The target is a DUF2505 domain-containing protein from Actinomycetaceae.

Target sequence: MDFHTSVCYPANLAAVQRLFQSEDFFKARAVGSPASVESVHVEALISEIRVTTKARIDAAVIDLPPVAQRFIPSSGIEITITETWNTTDNTGVIQVHADSLPVSMSATCAFIEEDEAVRRDVNGNLKVNVPIIGRKLEQKAVAEVSKIAEHEQEIASQYLV

Starting minibinder sequence: PSPAEREYKRKLRILAKFIRAGSVTARYKLKNEADKLSPDQKEDGERHLREAPGKLRAIRAILSQ

The predicted pose of the binder on its target:
Amino acid sequence: MDFHTSVCYPANLAAVQRLFQSEDFFKARAVGSPASVESVHVEALISEIRVTTKARIDAAVIDLPPVAQRFIPSSGIEITITETWNTTDNTGVIQVHADSLPVSMSATCAFIEEDEAVRRDVNGNLKVNVPIIGRKLEQKAVAEVSKIAEHEQEIASQYLV
Amino acid sequence: PSPAEREYKRKLRILAKFIRAGSVTARYKLKNEADKLSPDQKEDGERHLREAPGKLRAIRAILSQ
């Protein structure tokens, strides 16, 4: 399912690039979500910032009958989020994969500096290949994208003071 | 086996569990909630039930290497 959202970072481009190198920011971004961050790894290359987040979610987010829940790992579902920022053209990529669950998200981003702010425009696709309920889960997740963007903007504003 | 091969096999075991959970879910909803399902949802559930045995056999074959 296709989606679009934007995040506004109230700082100049250099400050937002520094924010994307902060492990603490990416950990704070997950607070209040169904995901618990297990690790964040930041790689700052000459022309690229790469952030890999490993997080875990409760399988109860997937509306399964009780009899099916026994097949889900008791430790939950590991997700891997990879985010890149190409600093030469201010483009980015987001990729999300769930551990062995056929759930994925991919997106492209543009980072646009306007006055004293940066707008991150995100265009993506979310895919949930779970029988019967996958389309409904996609719709539900896409409907939450604007809340995720608003939450990220709020957290980022606290770090960019 | 390499660390990468062990991780790959671990992920395949988890995938098999989710395929089985999907089969249980599809059987339950097709039997008990058919009135609440769209034609596309019914076909999706039926396709999963058709394809799951072959996927599980392929996973088992890989895991026994």

All structures and binding outcomes described here are computed predictions rather than measurements.

Trial 1 makes the swap p.Phe18Ile, and predicted binding is weakened relative to the starting design. Phe18, on binder helix 1, rests against target Ile72, Pro73 and Leu101, whereas the variant has no reliable docking position. A smaller, β-branched side chain may fill this nonpolar patch less well. The starting sequence remains the working design.

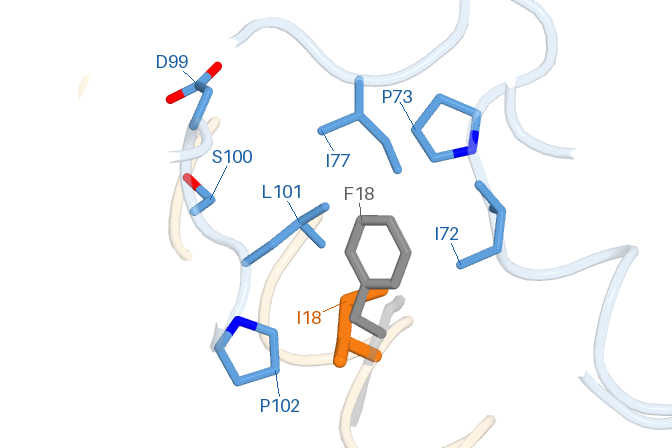
The p.Phe18Ile swap near target Ile72, Pro73 and Leu101, with the old side chain gray, the new one orange and target residues blue. Here and below, any dashes link polar atoms that lie close in one sampled model; the description keeps to bonds found in a majority of the models.

For the p.Ile14Val/p.Gly22Ala/p.Lys29Val/p.Asp44Leu variant of trial 2, predicted affinity declines. In the working design, binder Ile14 meets target Pro73 and Ser100, binder Lys29 lies against target Ile132 and Ile133, and binder Asp44 hydrogen-bonds to the Ile132 backbone. A leucine side chain cannot make that bond, but the variant's placement is uncertain and no single swap can be blamed.

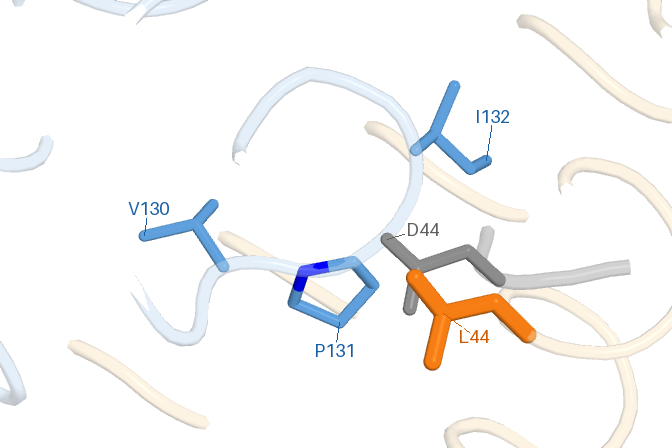
The p.Asp44Leu swap beside target Val130, Pro131 and Ile132.

As a result of p.Phe18Arg/p.Lys29Met/p.Leu30Asp/p.Leu37Tyr in trial 3, some predicted affinity is lost. Charges replace binder Phe18, which faces nonpolar residues, and Leu30, which grazes target Ile132. Burying them could be costly, although the other swaps also alter neighbours of Ile132 and no dependable complex emerges.

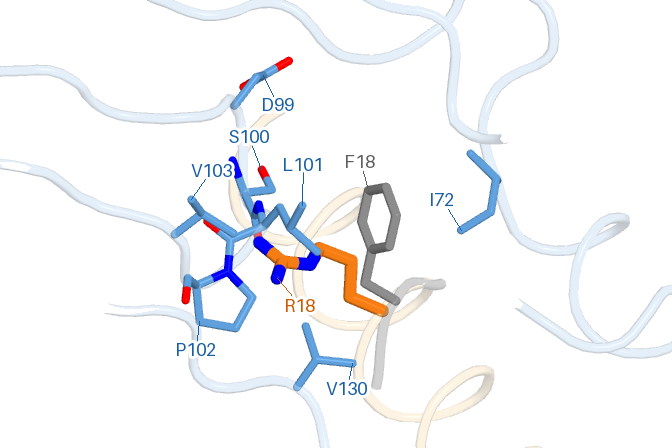
The p.Phe18Arg swap overlaid on the earlier pose, near target Ile72, Leu101 and Pro102.

In trial 4, the binder bearing p.Arg10Ala/p.Ala21Leu/p.Tyr28Met/p.Gln41Met is predicted to engage the target less tightly than the working design does. The swaps remove binder Arg10, which forms a salt bridge with target Asp99, and binder Gln41, which hydrogen-bonds to the backbone of target Ile132. Either loss may matter, but the new contacts cannot be assigned.

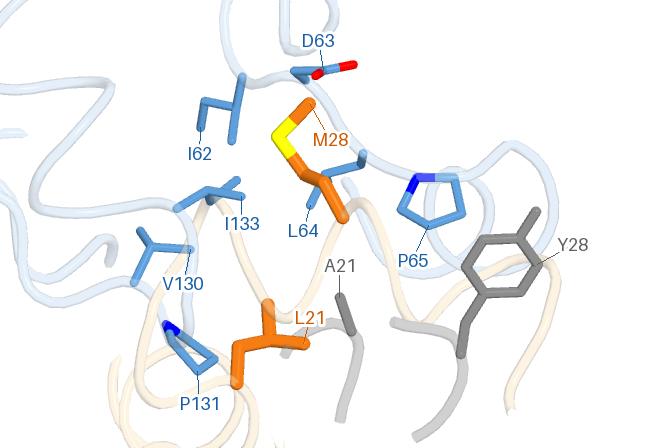
The p.Ala21Leu/p.Tyr28Met swaps overlaid on the earlier pose, with target Leu64, Pro65 and Ile133.

Trial 5 sets p.Ala21Gly against the working design, and modelled binding is weaker. Binder Ala21 touches target Phe71, while the variant finds no well-defined pose. Glycine removes the contacting methyl group and tends to loosen helices, and either effect could contribute.

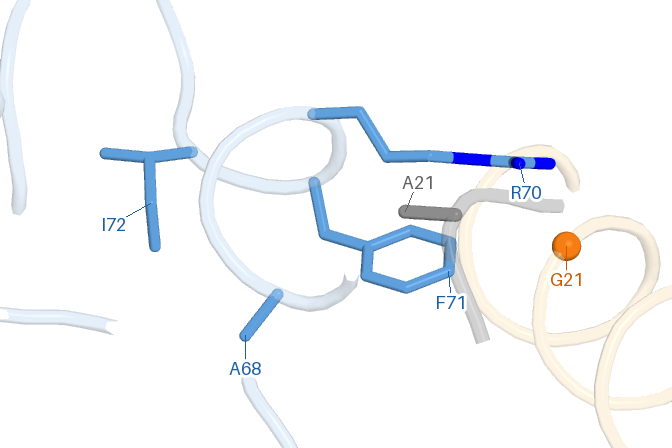
The p.Ala21Gly swap beside target Ala68 and Phe71.

Trial 6 introduces p.Phe18His, and predicted binding is greatly improved. Where Phe18 met target Ile72, Pro73 and Leu101, His18 lies against Leu101 and Pro102 and hydrogen-bonds to the backbone of target Asp99. Histidine keeps a flat ring while adding polar nitrogens, which plausibly suits a loop offering both nonpolar side chains and accessible backbone. Binder Ile14 trades target Ser100 for Asp99, and binder Tyr28 gains contact with target Val67. This variant becomes the working design.

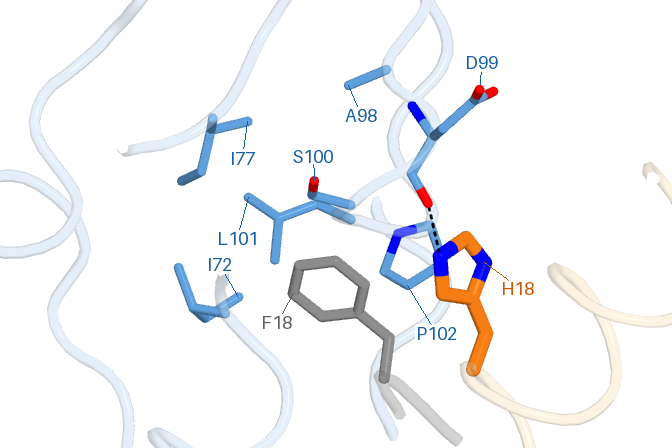
The p.Phe18His swap among target Asp99, Leu101 and Pro102.

For the p.Ile14Phe/p.Gly22Lys/p.Gly45Asp/p.His48Phe variant of trial 7, computed affinity declines sharply. Binder Gly22 and Gly45 both skim target Pro131, and binder His48 rests on it. Charged side chains in place of the glycines may crowd this loop, although there is no trustworthy pose to confirm it and the swaps are not separated.

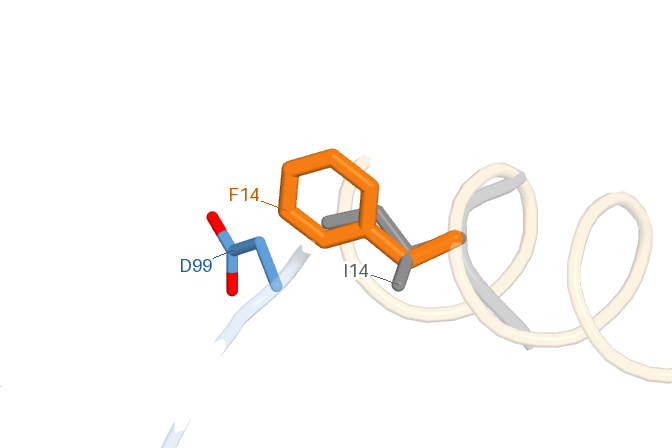
The p.Ile14Phe swap overlaid on the earlier pose, beside target Asp99.

As a result of p.Asp44Ala in trial 8, much predicted affinity is lost. Asp44, on binder helix 2, hydrogen-bonds to the backbone of target Ile132. A methyl group cannot do so, and the variant does not dock convincingly, suggesting that this bond helps anchor the target loop.

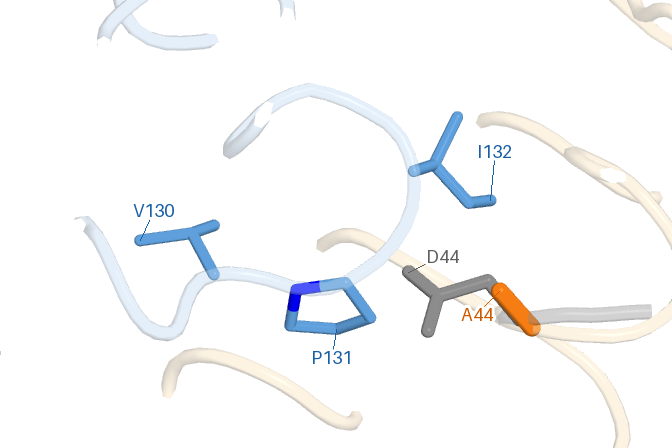
The p.Asp44Ala swap overlaid on the earlier pose, near target Pro131 and Ile132.

In trial 9, the binder bearing p.Ala26Met is expected to engage the target far less tightly than the working design does. Ala26, on binder helix 1, sits directly against target Pro131. The variant cannot be placed reliably, perhaps because methionine needs more room than this close approach allows.

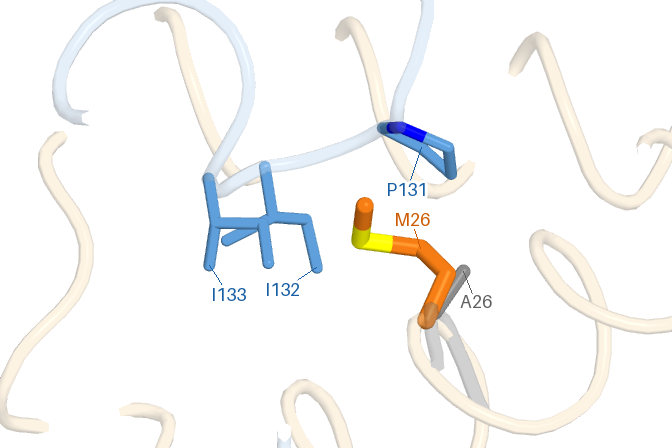
The p.Ala26Met swap overlaid on the earlier pose, near target Pro131, Ile132 and Ile133.

Trial 10 compares p.His18Leu with the working design, and predicted binding is much weaker. Binder Leu18 loses the hydrogen bond to the target Asp99 backbone and only brushes target Ile72, Ser100, Leu101 and Pro102. Binder Glu7 also comes near the like-charged Asp99, and binder Tyr28 leaves target Val67. Hydrophobicity alone appears a poor substitute for the polar ring.

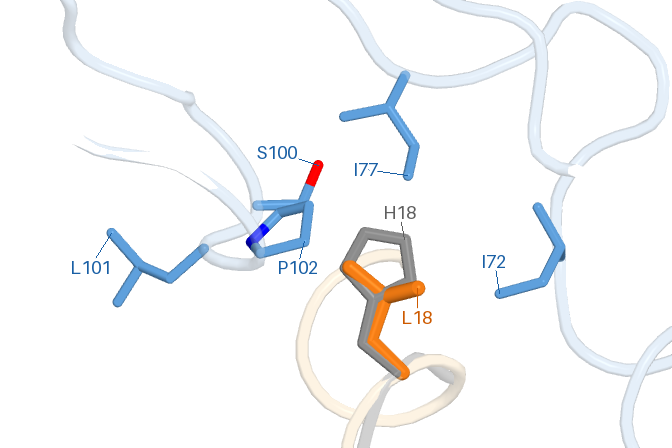
The p.His18Leu swap near target Ile72, Leu101 and Pro102, with the old binder overlaid on the new pose.

Trial 11 makes the swap p.Ile14Tyr, and predicted binding is greatly weakened. Binder Ile14 lies against target Asp99, one helical turn from binder His18. A bulky phenol might disturb the neighbouring polar contacts, but the variant's geometry is too uncertain to tell.

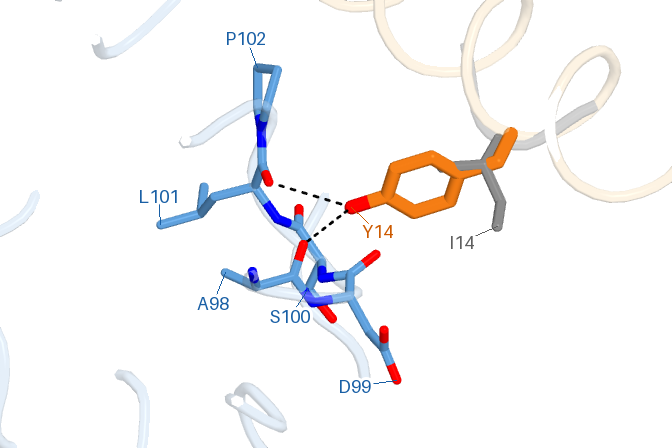
The p.Ile14Tyr swap near target Asp99 and Ser100.

For the p.Ile14Phe variant of trial 12, modelled affinity declines. Binder Phe14 touches target Ser100 as well as Asp99, but the salt bridge from binder Arg10 disappears, and binder His18 moves its backbone hydrogen bond from Asp99 to Ser100. The added packing apparently fails to repay the disruption around Asp99.

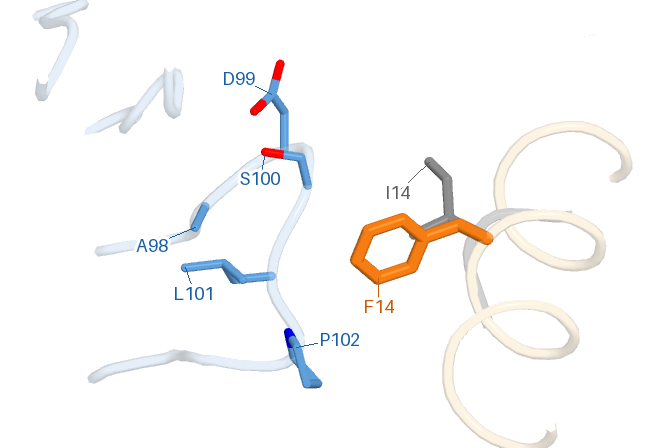
The p.Ile14Phe swap near target Asp99, Ser100 and Leu101.

As a result of p.Asp44Met in trial 13, predicted affinity drops steeply. Methionine cannot replace the hydrogen bond from binder Asp44 to the target Ile132 backbone, and no clear binding mode is found. With both short and long nonpolar replacements faring poorly, the polar group is probably what matters.

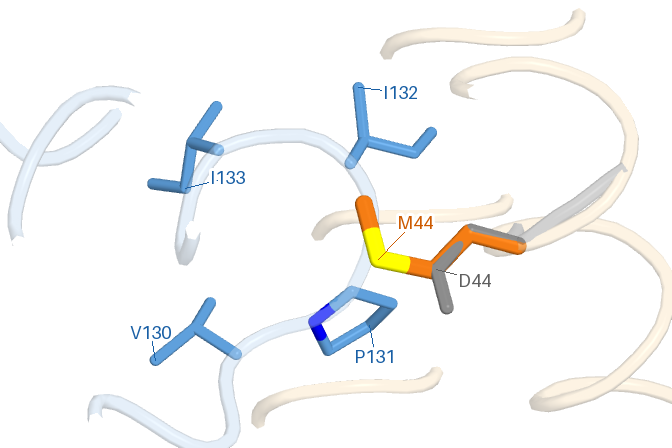
The p.Asp44Met swap overlaid on the earlier pose, near target Pro131 and Ile132.

In trial 14, the binder bearing p.Ile14Arg/p.Gly22Met/p.Val24Ala/p.His48Phe is predicted to hold the target far less tightly. The swaps shorten binder Val24, which contacts target Val67 and Phe71, and change residues facing target Asp99 and Pro131. Lost packing and crowding are both possible, and without a credible pose the cause stays open.

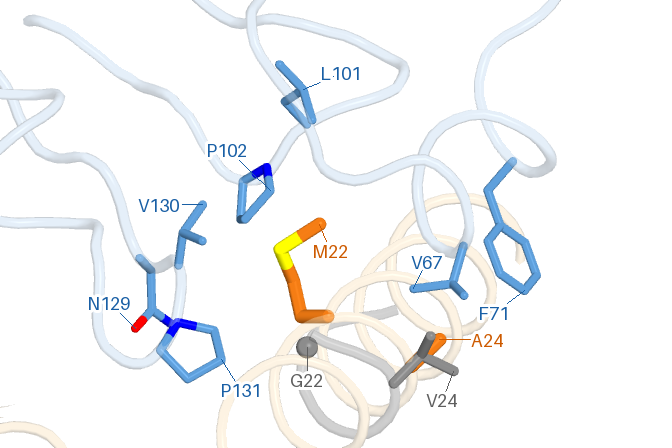
The p.Gly22Met/p.Val24Ala swaps with target Val67, Phe71 and Pro131.

Trial 15 sets p.Ile14Tyr/p.His18Thr/p.Tyr28Leu/p.His48Tyr against the working design, and computed binding is much weaker. The binder shifts, bringing its Tyr14 onto target Ser100 and its Thr18 onto target Phe71 and Pro102, while its Tyr48 keeps target Pro131. Binder Ala21 and Thr25 now reach target Arg70. These gains seem not to offset losing the His18 hydrogen bond and the packing of binder residues 24 and 28 against target Val67.

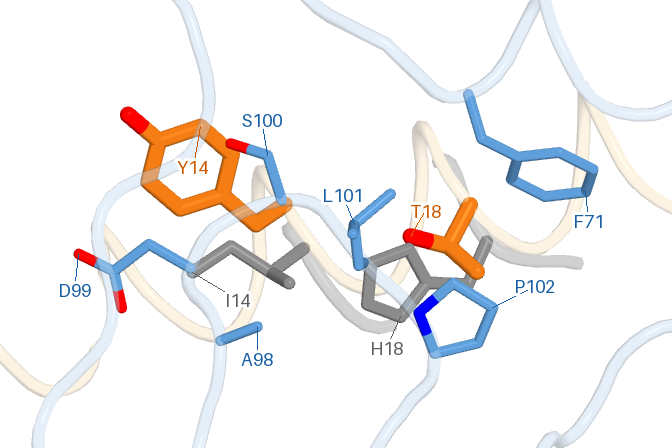
The p.Ile14Tyr/p.His18Thr swaps with target Phe71, Ser100 and Pro102.

Trial 16 introduces p.Arg10Asn/p.His18Met/p.Ala21Leu/p.Tyr28Lys, and predicted binding is severely weakened. Target Asp99 loses its polar partners, binder Arg10 and His18, which is a plausible cause. However, the residues facing target Phe71 and Val67 change too, and the resulting complex is poorly defined.

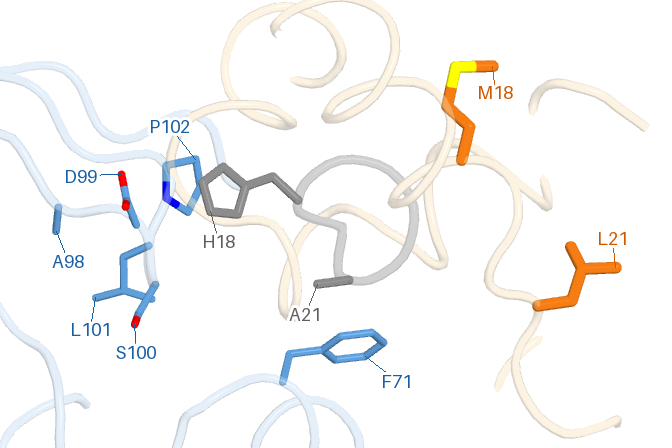
The p.His18Met/p.Ala21Leu swaps overlaid on the earlier pose, with target Phe71, Asp99 and Leu101.

For the p.Arg20Val/p.Tyr28Met/p.Leu37Gln/p.His48Ser variant of trial 17, expected affinity declines sharply. Binder Tyr28, Leu37 and His48 cover target Val67, Ile132 and Pro131, respectively. Slimmer or more polar replacements may shield these nonpolar residues less well, though the variant offers no firm pose to inspect. The working design still carries only p.Phe18His.

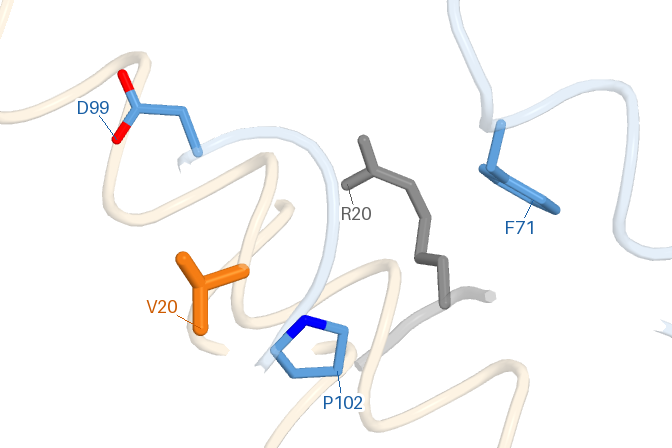
The p.Arg20Val swap overlaid on the earlier pose, with target Phe71, Asp99 and Pro102.

As a result of p.Lys29Gln in trial 18, predicted affinity is gained. Gln29, on binder helix 1, contacts target Ile132 as lysine did. Binder Gln41 gains a hydrogen bond to the Ile132 backbone, also seen in the starting design, while binder Val24 loses target Val67. A neutral side chain may sit more comfortably beside this hydrophobic loop. The swap joins the working design.

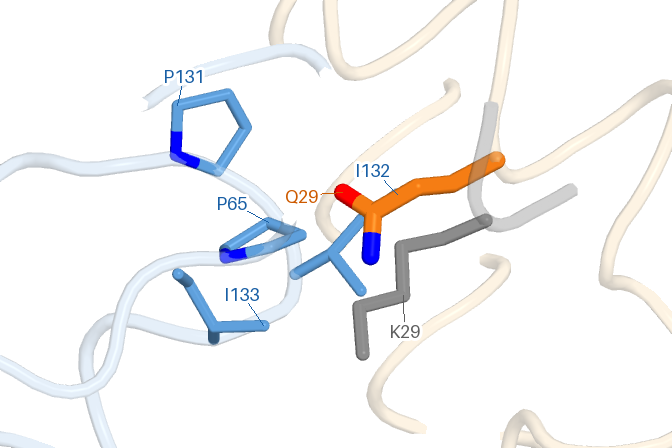
The p.Lys29Gln swap near target Pro65, Ile132 and Ile133.

In trial 19, the binder bearing p.Thr25Ile/p.Gln29Tyr/p.Glu46Arg/p.Glu51Asn is predicted to engage the target more tightly than the working design does. Binder Thr25 touched target Val67 and Ala68, whereas Ile25 reaches target Ala68, Phe71, Val130 and Ile133. Binder Tyr29 keeps target Ile132 and adds Val67 and Ile133. Both new side chains thus bridge two hydrophobic stretches of the target. Binder residues 46 and 51 make no persistent target contact before or after, so the bridging is the likelier explanation, though no swap is isolated. All four are kept.

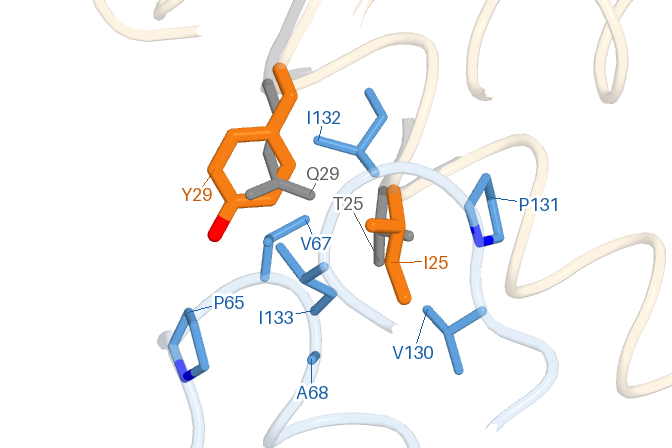
The p.Thr25Ile/p.Gln29Tyr swaps among target Val67, Ala68, Val130, Ile132 and Ile133.

The best design overall is p.Phe18His/p.Thr25Ile/p.Lys29Tyr/p.Glu46Arg/p.Glu51Asn, which has a confidently modelled interface and is predicted to bind far better than the starting design.

Final sequence: PSPAEREYKRKLRILAKHIRAGSVIARYYLKNEADKLSPDQKEDGRRHLRNAPGKLRAIRAILSQ

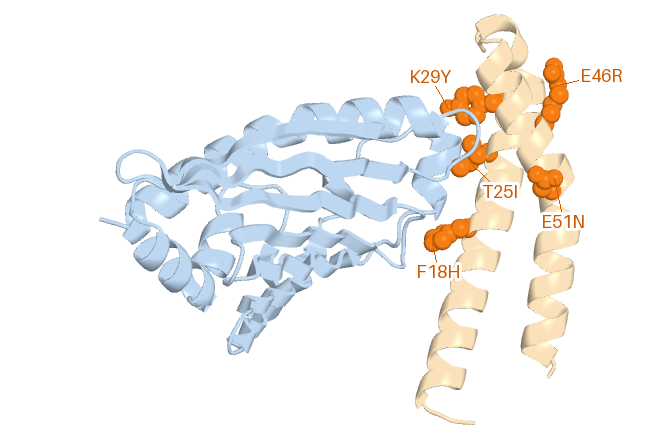
The whole final complex, with the target pale blue, the binder pale orange and side chains that differ from the start as orange spheres.

The predictions favor a binder that flanks a hydrophobic centre with polar anchors. At one end, binder His18 hydrogen-bonds to the target Asp99 backbone and lies against target Ser100 to Pro102, supported by the salt bridge from binder Arg10 and by aliphatic Ile14. At the other, binder Gln41 and Asp44 hydrogen-bond to the target Ile132 backbone, while binder Ala26, Leu30, Leu37 and His48 surround target Pro131 and Ile132. In between, binder Ala21, Val24 and Tyr28 cover target Phe71 and Val67, and nonpolar Ile25 and aromatic Tyr29, tested only as part of a group, link that helix to target Ile133.

The predictions disfavor aliphatic residues at binder position 18, aromatic rings at 14, nonpolar replacements at 44, glycine at 21 and a long side chain at 26. Added bulk appears useful where it spans the target's hydrophobic patches, provided the polar anchors stay intact.